# Mutating a minibinder against a DUF6881 domain-containing protein

The target was a DUF6881 domain-containing protein from Bacillota: MERNIEYIQLFMEYESDDMPMVYFYEVDVNDDRFALRAIEIFVDRTVKFYNDLYCDVVEVCPIPTVDELNEKVWGEGFYATIISKGKFDEIWNTGIYNESLTAT

Starting binder: SIPIPIYRSENTFIMQIGDDLLEIIKTDKGSTIYLNGEPIPEFQYISPSENKEKVKKLIKELMEQ

All structures and binding effects were predicted from computer-generated interfaces, not measured.

## Variant 1

Here's what proline 3 to tryptophan, isoleucine 4 to valine and proline 48 to lysine did to this binder: they left predicted affinity about unchanged. Trp3 reached target Val57 and Cys61, and Lys48 formed a salt bridge with target Asp56. However, the binder shifted and its Phe13 left target Cys61, perhaps cancelling those gains. The starting design remained the incumbent.

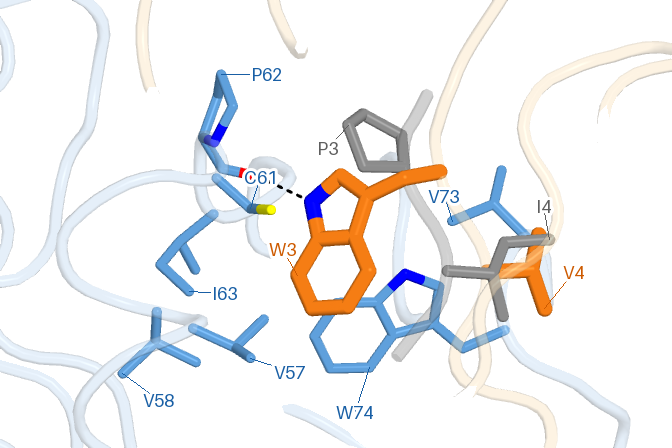
Proline 3 to tryptophan and isoleucine 4 to valine (old side chains gray, new orange), near target Cys61 and Trp74 (blue). These views use one predicted model apiece and draw its polar contacts as dashes; some don't hold up in repeat predictions, and the text doesn't count them.

## Variant 2

With proline 5 to glutamine, arginine 8 to tyrosine and methionine 15 to leucine adopted, the target was predicted to be held more weakly. Tyr8 replaced a salt bridge to target Glu40 with a hydrogen bond, and polar Gln5 gave up proline's packing against target Cys61 and Trp74. Either could have outweighed Leu15's new contact with that cysteine.

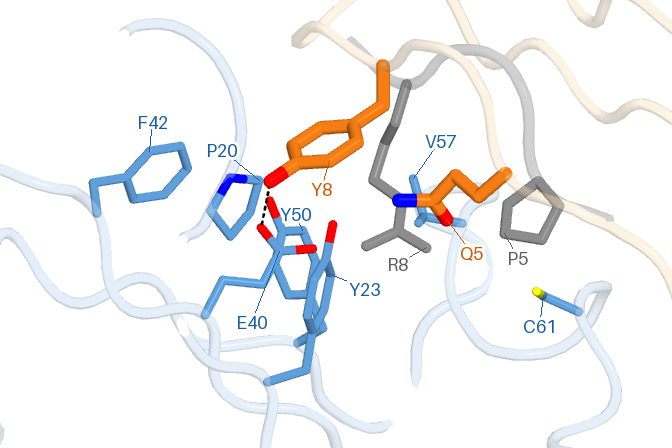
Arginine 8 to tyrosine and proline 5 to glutamine, near target Glu40 and Cys61.

## Variant 3

Given proline 5 to isoleucine, arginine 8 to histidine and phenylalanine 13 to leucine, the binder was expected to bind less readily. The model could not place it reliably, so contacts offered no explanation.

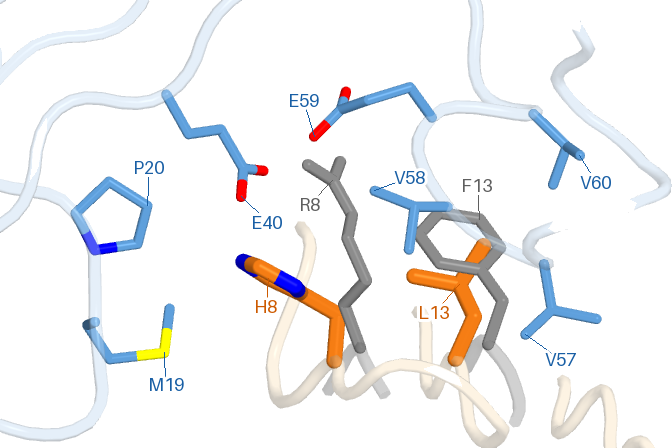
Arginine 8 to histidine and phenylalanine 13 to leucine, with target Glu40 and Val58.

## Variant 4

Phenylalanine 13 to tyrosine, valine 55 to alanine and isoleucine 59 to valine kept computed affinity roughly level. Tyr13 lay along target residues 59 to 61, while contact with target Val60 passed from binder position 59 to Ala55, suggesting that packing was mostly redistributed. The incumbent stayed.

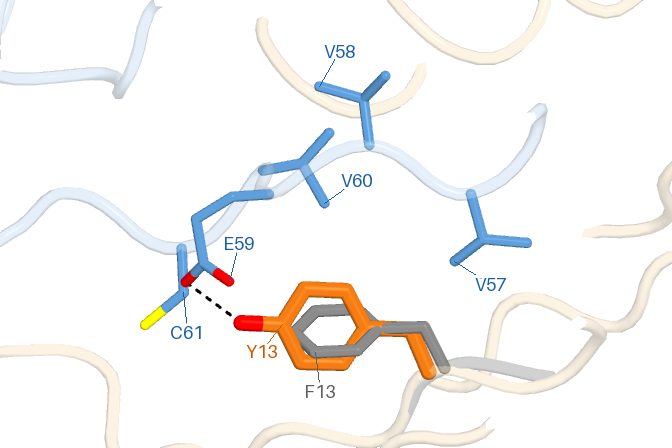
Phenylalanine 13 to tyrosine, beside target Glu59, Val60 and Cys61.

## Variant 5

Once isoleucine 4 to valine, aspartate 20 to arginine and lysine 56 to histidine were introduced, the target was held more tightly in the prediction. His56, on the binder's helix, traded a salt bridge with target Asp31 for packing and a hydrogen bond with target Tyr54, which binder Pro48 also reached. Val4 still touched target Trp74, and Arg20 made no consistent contact. Engaging the tyrosine may have helped. All three mutations entered the new incumbent.

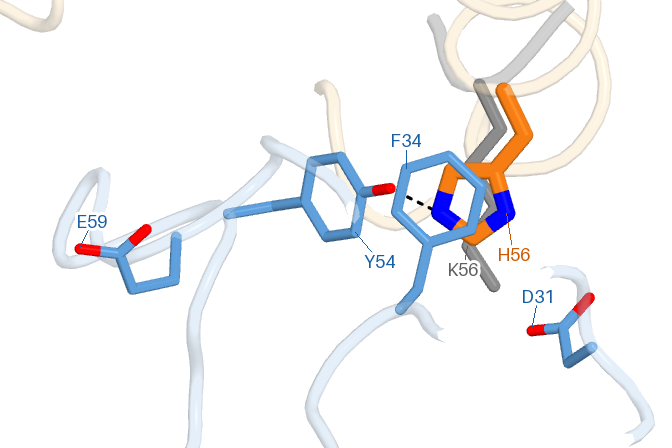
Lysine 56 to histidine, among target Asp31, Phe34 and Tyr54.

## Variant 6

Carrying asparagine 11 to glutamate, lysine 26 to threonine and methionine 63 to phenylalanine, the binder was predicted to bind less readily. Phe63 gained packing against target Asp32 and Pro62, but the short Thr26 lacked lysine's hydrogen bond to the target's Cys55 backbone. Binder His56 also lost target Tyr54, plausibly adding to the cost.

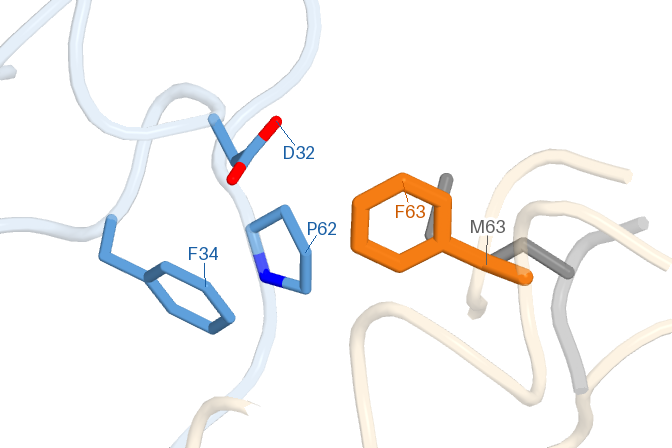
Methionine 63 to phenylalanine, near target Asp32 and Pro62.

## Variant 7

Here's what valine 4 to tyrosine, threonine 12 to methionine and serine 49 to isoleucine did: they lowered predicted affinity. The larger Tyr4 and Met12 found no new partners. Ile49 set a hydrocarbon against charged target Asp52, probably a poor match, and binder Lys26 lost its hydrogen bond to the target backbone.

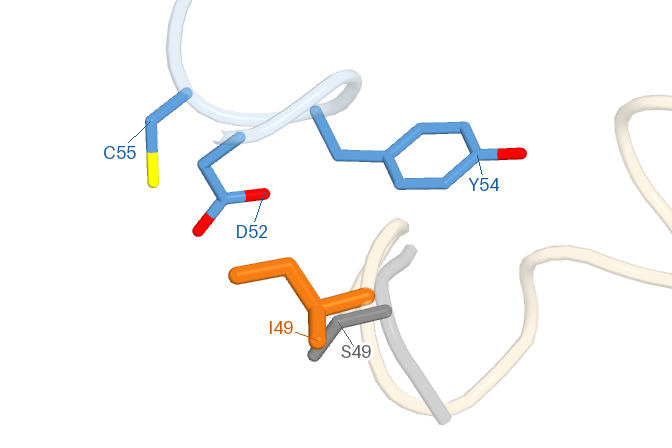
Serine 49 to isoleucine, near target Asp52, Tyr54 and Cys55.

## Variant 8

With proline 48 to leucine, histidine 56 to lysine and lysine 60 to valine adopted, the target was predicted to be held far more tightly. The restored Lys56 regained its salt bridge to target Asp31 while lying against target Phe34 and Tyr54, a good use of lysine's charged tip and nonpolar stem. Binder Val60 added packing on that phenylalanine, and Leu48 kept contact with the tyrosine.

Binder Ser49 and Lys52 also gained a hydrogen bond and a salt bridge, respectively, to target Asp52. The helix apparently sat better overall, despite bringing its Glu53 near the similarly charged target Asp31. This became the incumbent.

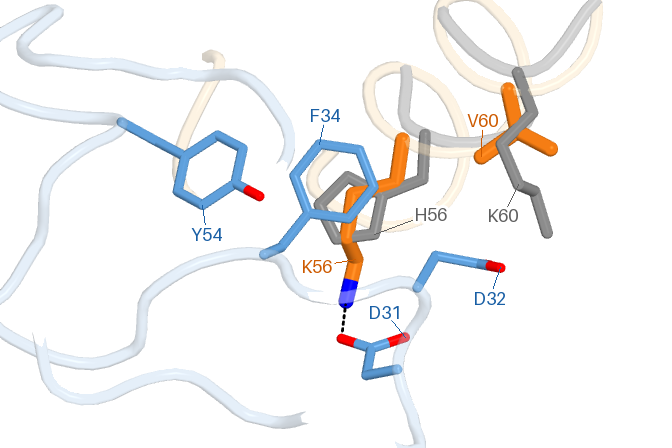
Histidine 56 to lysine and lysine 60 to valine, facing target Asp31, Asp32, Phe34 and Tyr54.

## Variant 9

Given isoleucine 2 to arginine, phenylalanine 13 to tyrosine and lysine 52 to alanine, the binder was expected to bind far less readily. Ala52 could not keep the salt bridge to target Asp52, and Tyr13 lost target Cys61. New polar links, from Arg2 to target Glu68 and Tyr13 to target Glu59, seemingly failed to compensate.

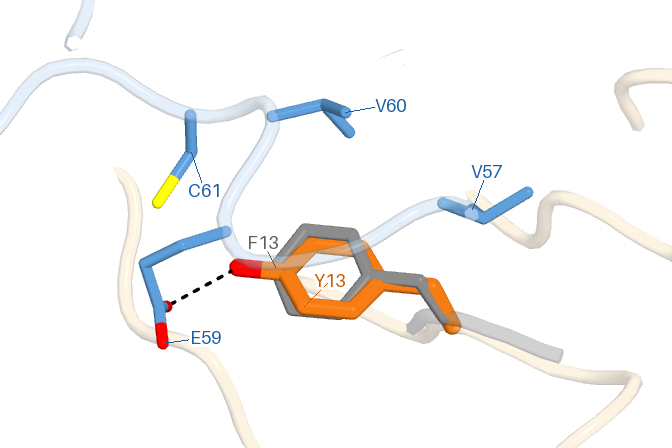
Phenylalanine 13 to tyrosine, near target Val57, Glu59 and Cys61.

## Variant 10

Proline 3 to valine, valine 4 to arginine and proline 5 to leucine sharply lowered computed affinity. The backbone hydrogen bond from position 3 to target Trp74 survived, but Arg4 only grazed that tryptophan. Removing two rigid prolines may also have loosened this segment.

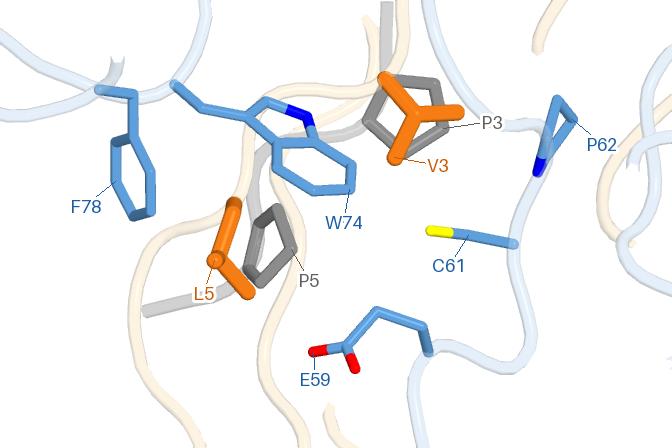
Proline 3 to valine and proline 5 to leucine, near target Pro62 and Trp74.

## Variant 11

With isoleucine 24 to valine, serine 49 to arginine and lysine 56 to arginine in place, the modelled hold on the target was much weaker. Arg56 kept most of lysine's contacts. Arg49 paired with target Asp52 and Asp56, but binder Lys52 lost its own salt bridge, possibly through competition. The smaller Val24 also surrendered packing on target Val57 and Val60.

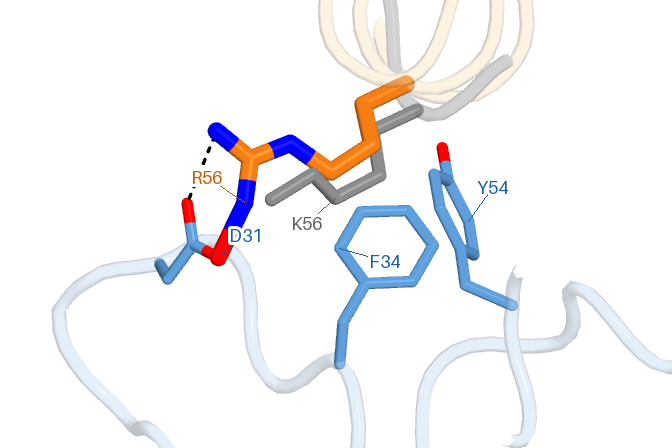
Lysine 56 to arginine, among target Asp31, Phe34 and Tyr54.

## Variant 12

Carrying valine 4 to glutamate, phenylalanine 13 to threonine and serine 49 to tyrosine, the binder was predicted to bind far less readily. Phe13 had spanned target Val57, Glu59, Val60 and Cys61, whereas little Thr13 reached only the first. Glu4 scarcely met target Trp74, and Tyr49 lacked serine's hydrogen bonds, so all three could have contributed.

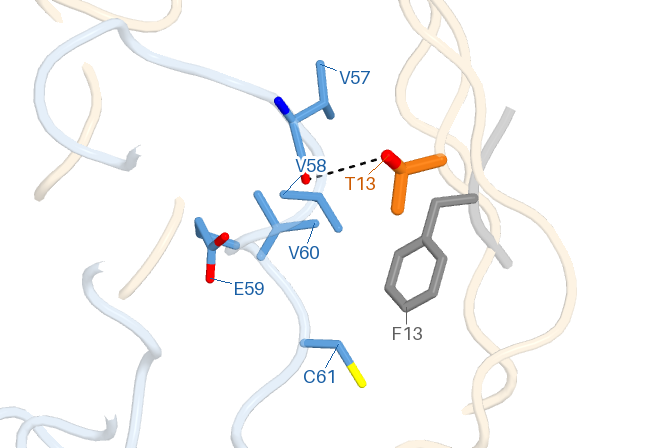
Phenylalanine 13 to threonine, along target Val57 to Cys61.

## Variant 13

Here's what phenylalanine 13 to valine, methionine 15 to aspartate and isoleucine 24 to valine did: they greatly reduced predicted affinity. All three strand positions lost their packing on the target loop from Val57 to Cys61. Asp15 also placed a negative charge near target Glu59, likely adding repulsion.

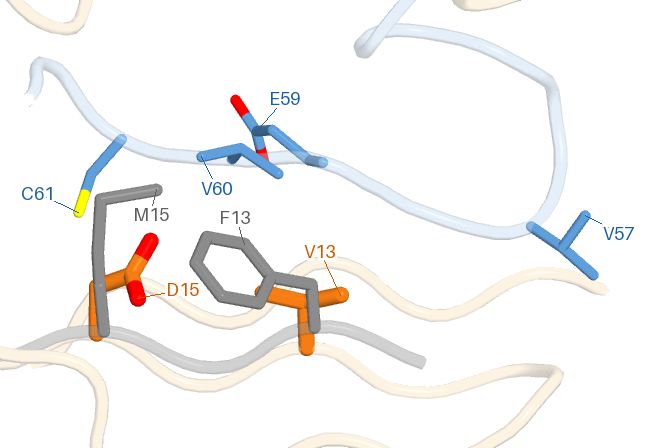
Phenylalanine 13 to valine and methionine 15 to aspartate, near target Glu59 and Cys61.

## Variant 14

Once isoleucine 2 to valine, proline 5 to leucine and valine 60 to lysine were introduced, the target was expected to be held far more weakly. Val2 exchanged target Glu68 for Pro64, Leu5 stayed on target Trp74, and Lys60 formed salt bridges with target Asp31 and Asp32. The contacts did not explain so large a drop.

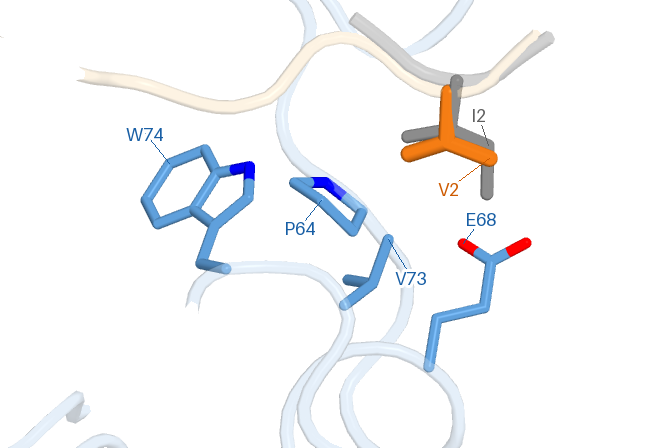
Isoleucine 2 to valine, near target Pro64, Glu68 and Val73.

## Variant 15

Given isoleucine 2 to valine, proline 5 to leucine and phenylalanine 13 to valine, the binder bound far less readily in the prediction. Leu5 added contact with target Cys61, but Val2 left target Glu68 and Val73. Val13 merely brushed target Val60, probably being too small to cover the loop.

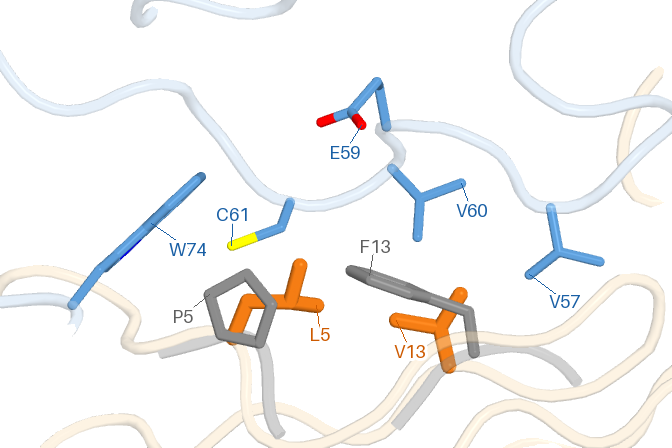
Phenylalanine 13 to valine and proline 5 to leucine, near target Val60, Cys61 and Trp74.

## Variant 16

Lysine 26 to tryptophan, lysine 52 to valine and valine 55 to glutamine cut computed affinity steeply. Replacing the lysines removed the hydrogen bond to the target's Cys55 backbone and the salt bridge to target Asp52, while Gln55 left target Tyr54. Trp26 packed against target Val57 and Val60, apparently too little in return.

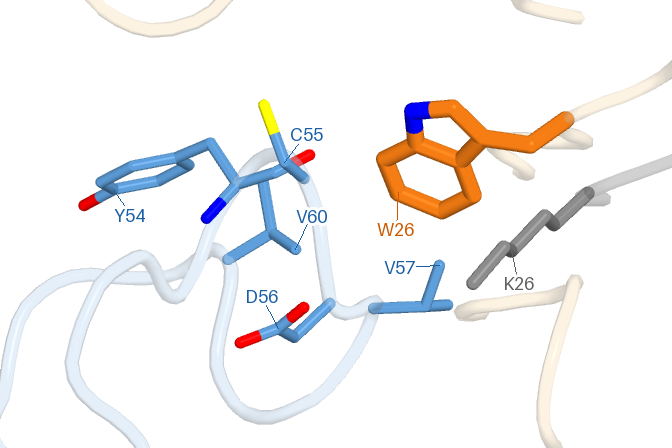
Lysine 26 to tryptophan, near target Cys55, Val57 and Val60.

## Variant 17

With threonine 12 to isoleucine, lysine 52 to threonine and methionine 63 to valine adopted, the predicted hold was much weaker. Target Asp52 lost both its salt bridge to position 52 and its hydrogen bond from binder Ser49, again suggesting that this site mattered. Val63 no longer reached target Pro62, and Ile12 found no lasting partner.

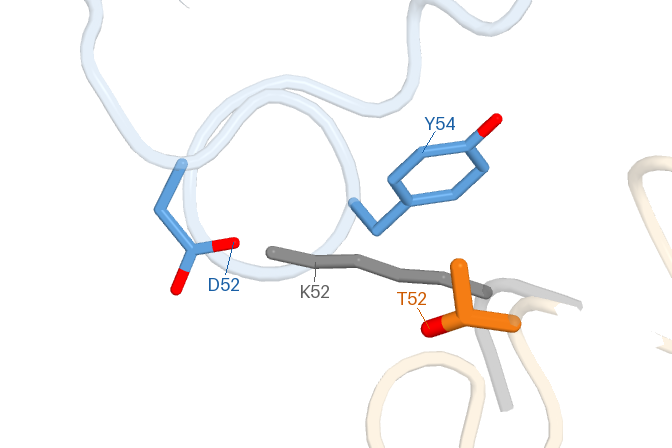
Lysine 52 to threonine, beside target Asp52 and Tyr54.

## Variant 18

Carrying lysine 26 to histidine, leucine 48 to tryptophan and isoleucine 59 to leucine, the binder was expected to bind far less readily. Trp48 added hydrogen bonds with target Tyr54, and Leu59 kept isoleucine's partners. However, His26 lost the bond to the target's Cys55 backbone, and binder positions 13, 24 and 26 all left target Val57, perhaps displaced by the bulky tryptophan.

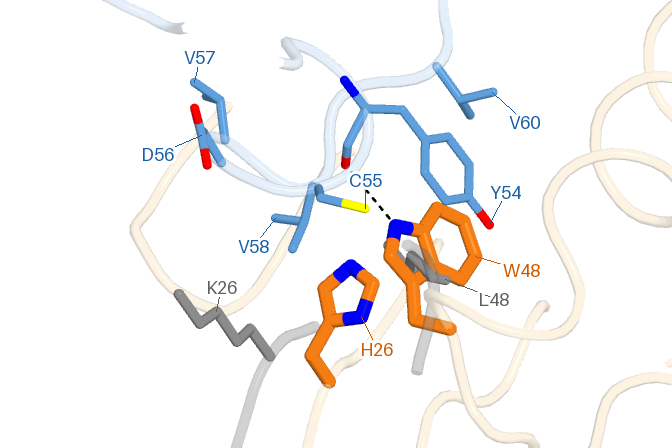
Leucine 48 to tryptophan and lysine 26 to histidine, near target Tyr54, Cys55 and Val57.

## The best design and what the target wants

Variant 8 was the best overall, predicted to bind far better than the start. Its net mutations were isoleucine 4 to valine, aspartate 20 to arginine, proline 48 to leucine and lysine 60 to valine.

Final sequence: SIPVPIYRSENTFIMQIGDRLLEIIKTDKGSTIYLNGEPIPEFQYISLSENKEKVKKLIVELMEQ

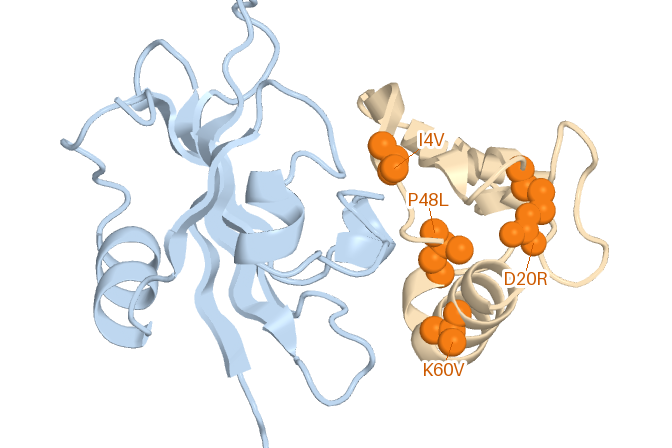
The final complex, with the target pale blue, the binder pale orange and side chains that differ from the start as orange spheres.

Because mutations always came in threes, individual preferences were inferred. On the binder's helix, the predictions favored aliphatic Leu48, Val55, Ile59 and Val60 over target Tyr54 and Phe34. Alongside these, they favored Ser49 and Lys52 bonding to target Asp52, and Lys56 pairing with target Asp31.

On the strands, they favored an aromatic ring at position 13, with hydrophobic Met15 and Ile24, covering target Val57 to Cys61. Binder Lys26 supplied a hydrogen bond to the target's Cys55 backbone, and Arg8 a salt bridge to target Glu40. Near the binder's amino terminus, nonpolar Ile2, Pro3, Val4 and Pro5 suited the surface around target Trp74.

The predictions went against variants that shrank the hydrophobic strand residues, put a charge at position 4 or 15, enlarged Ser49, or replaced Pro5, Lys26 or Lys52. Extra salt bridges did not by themselves ensure better predicted binding.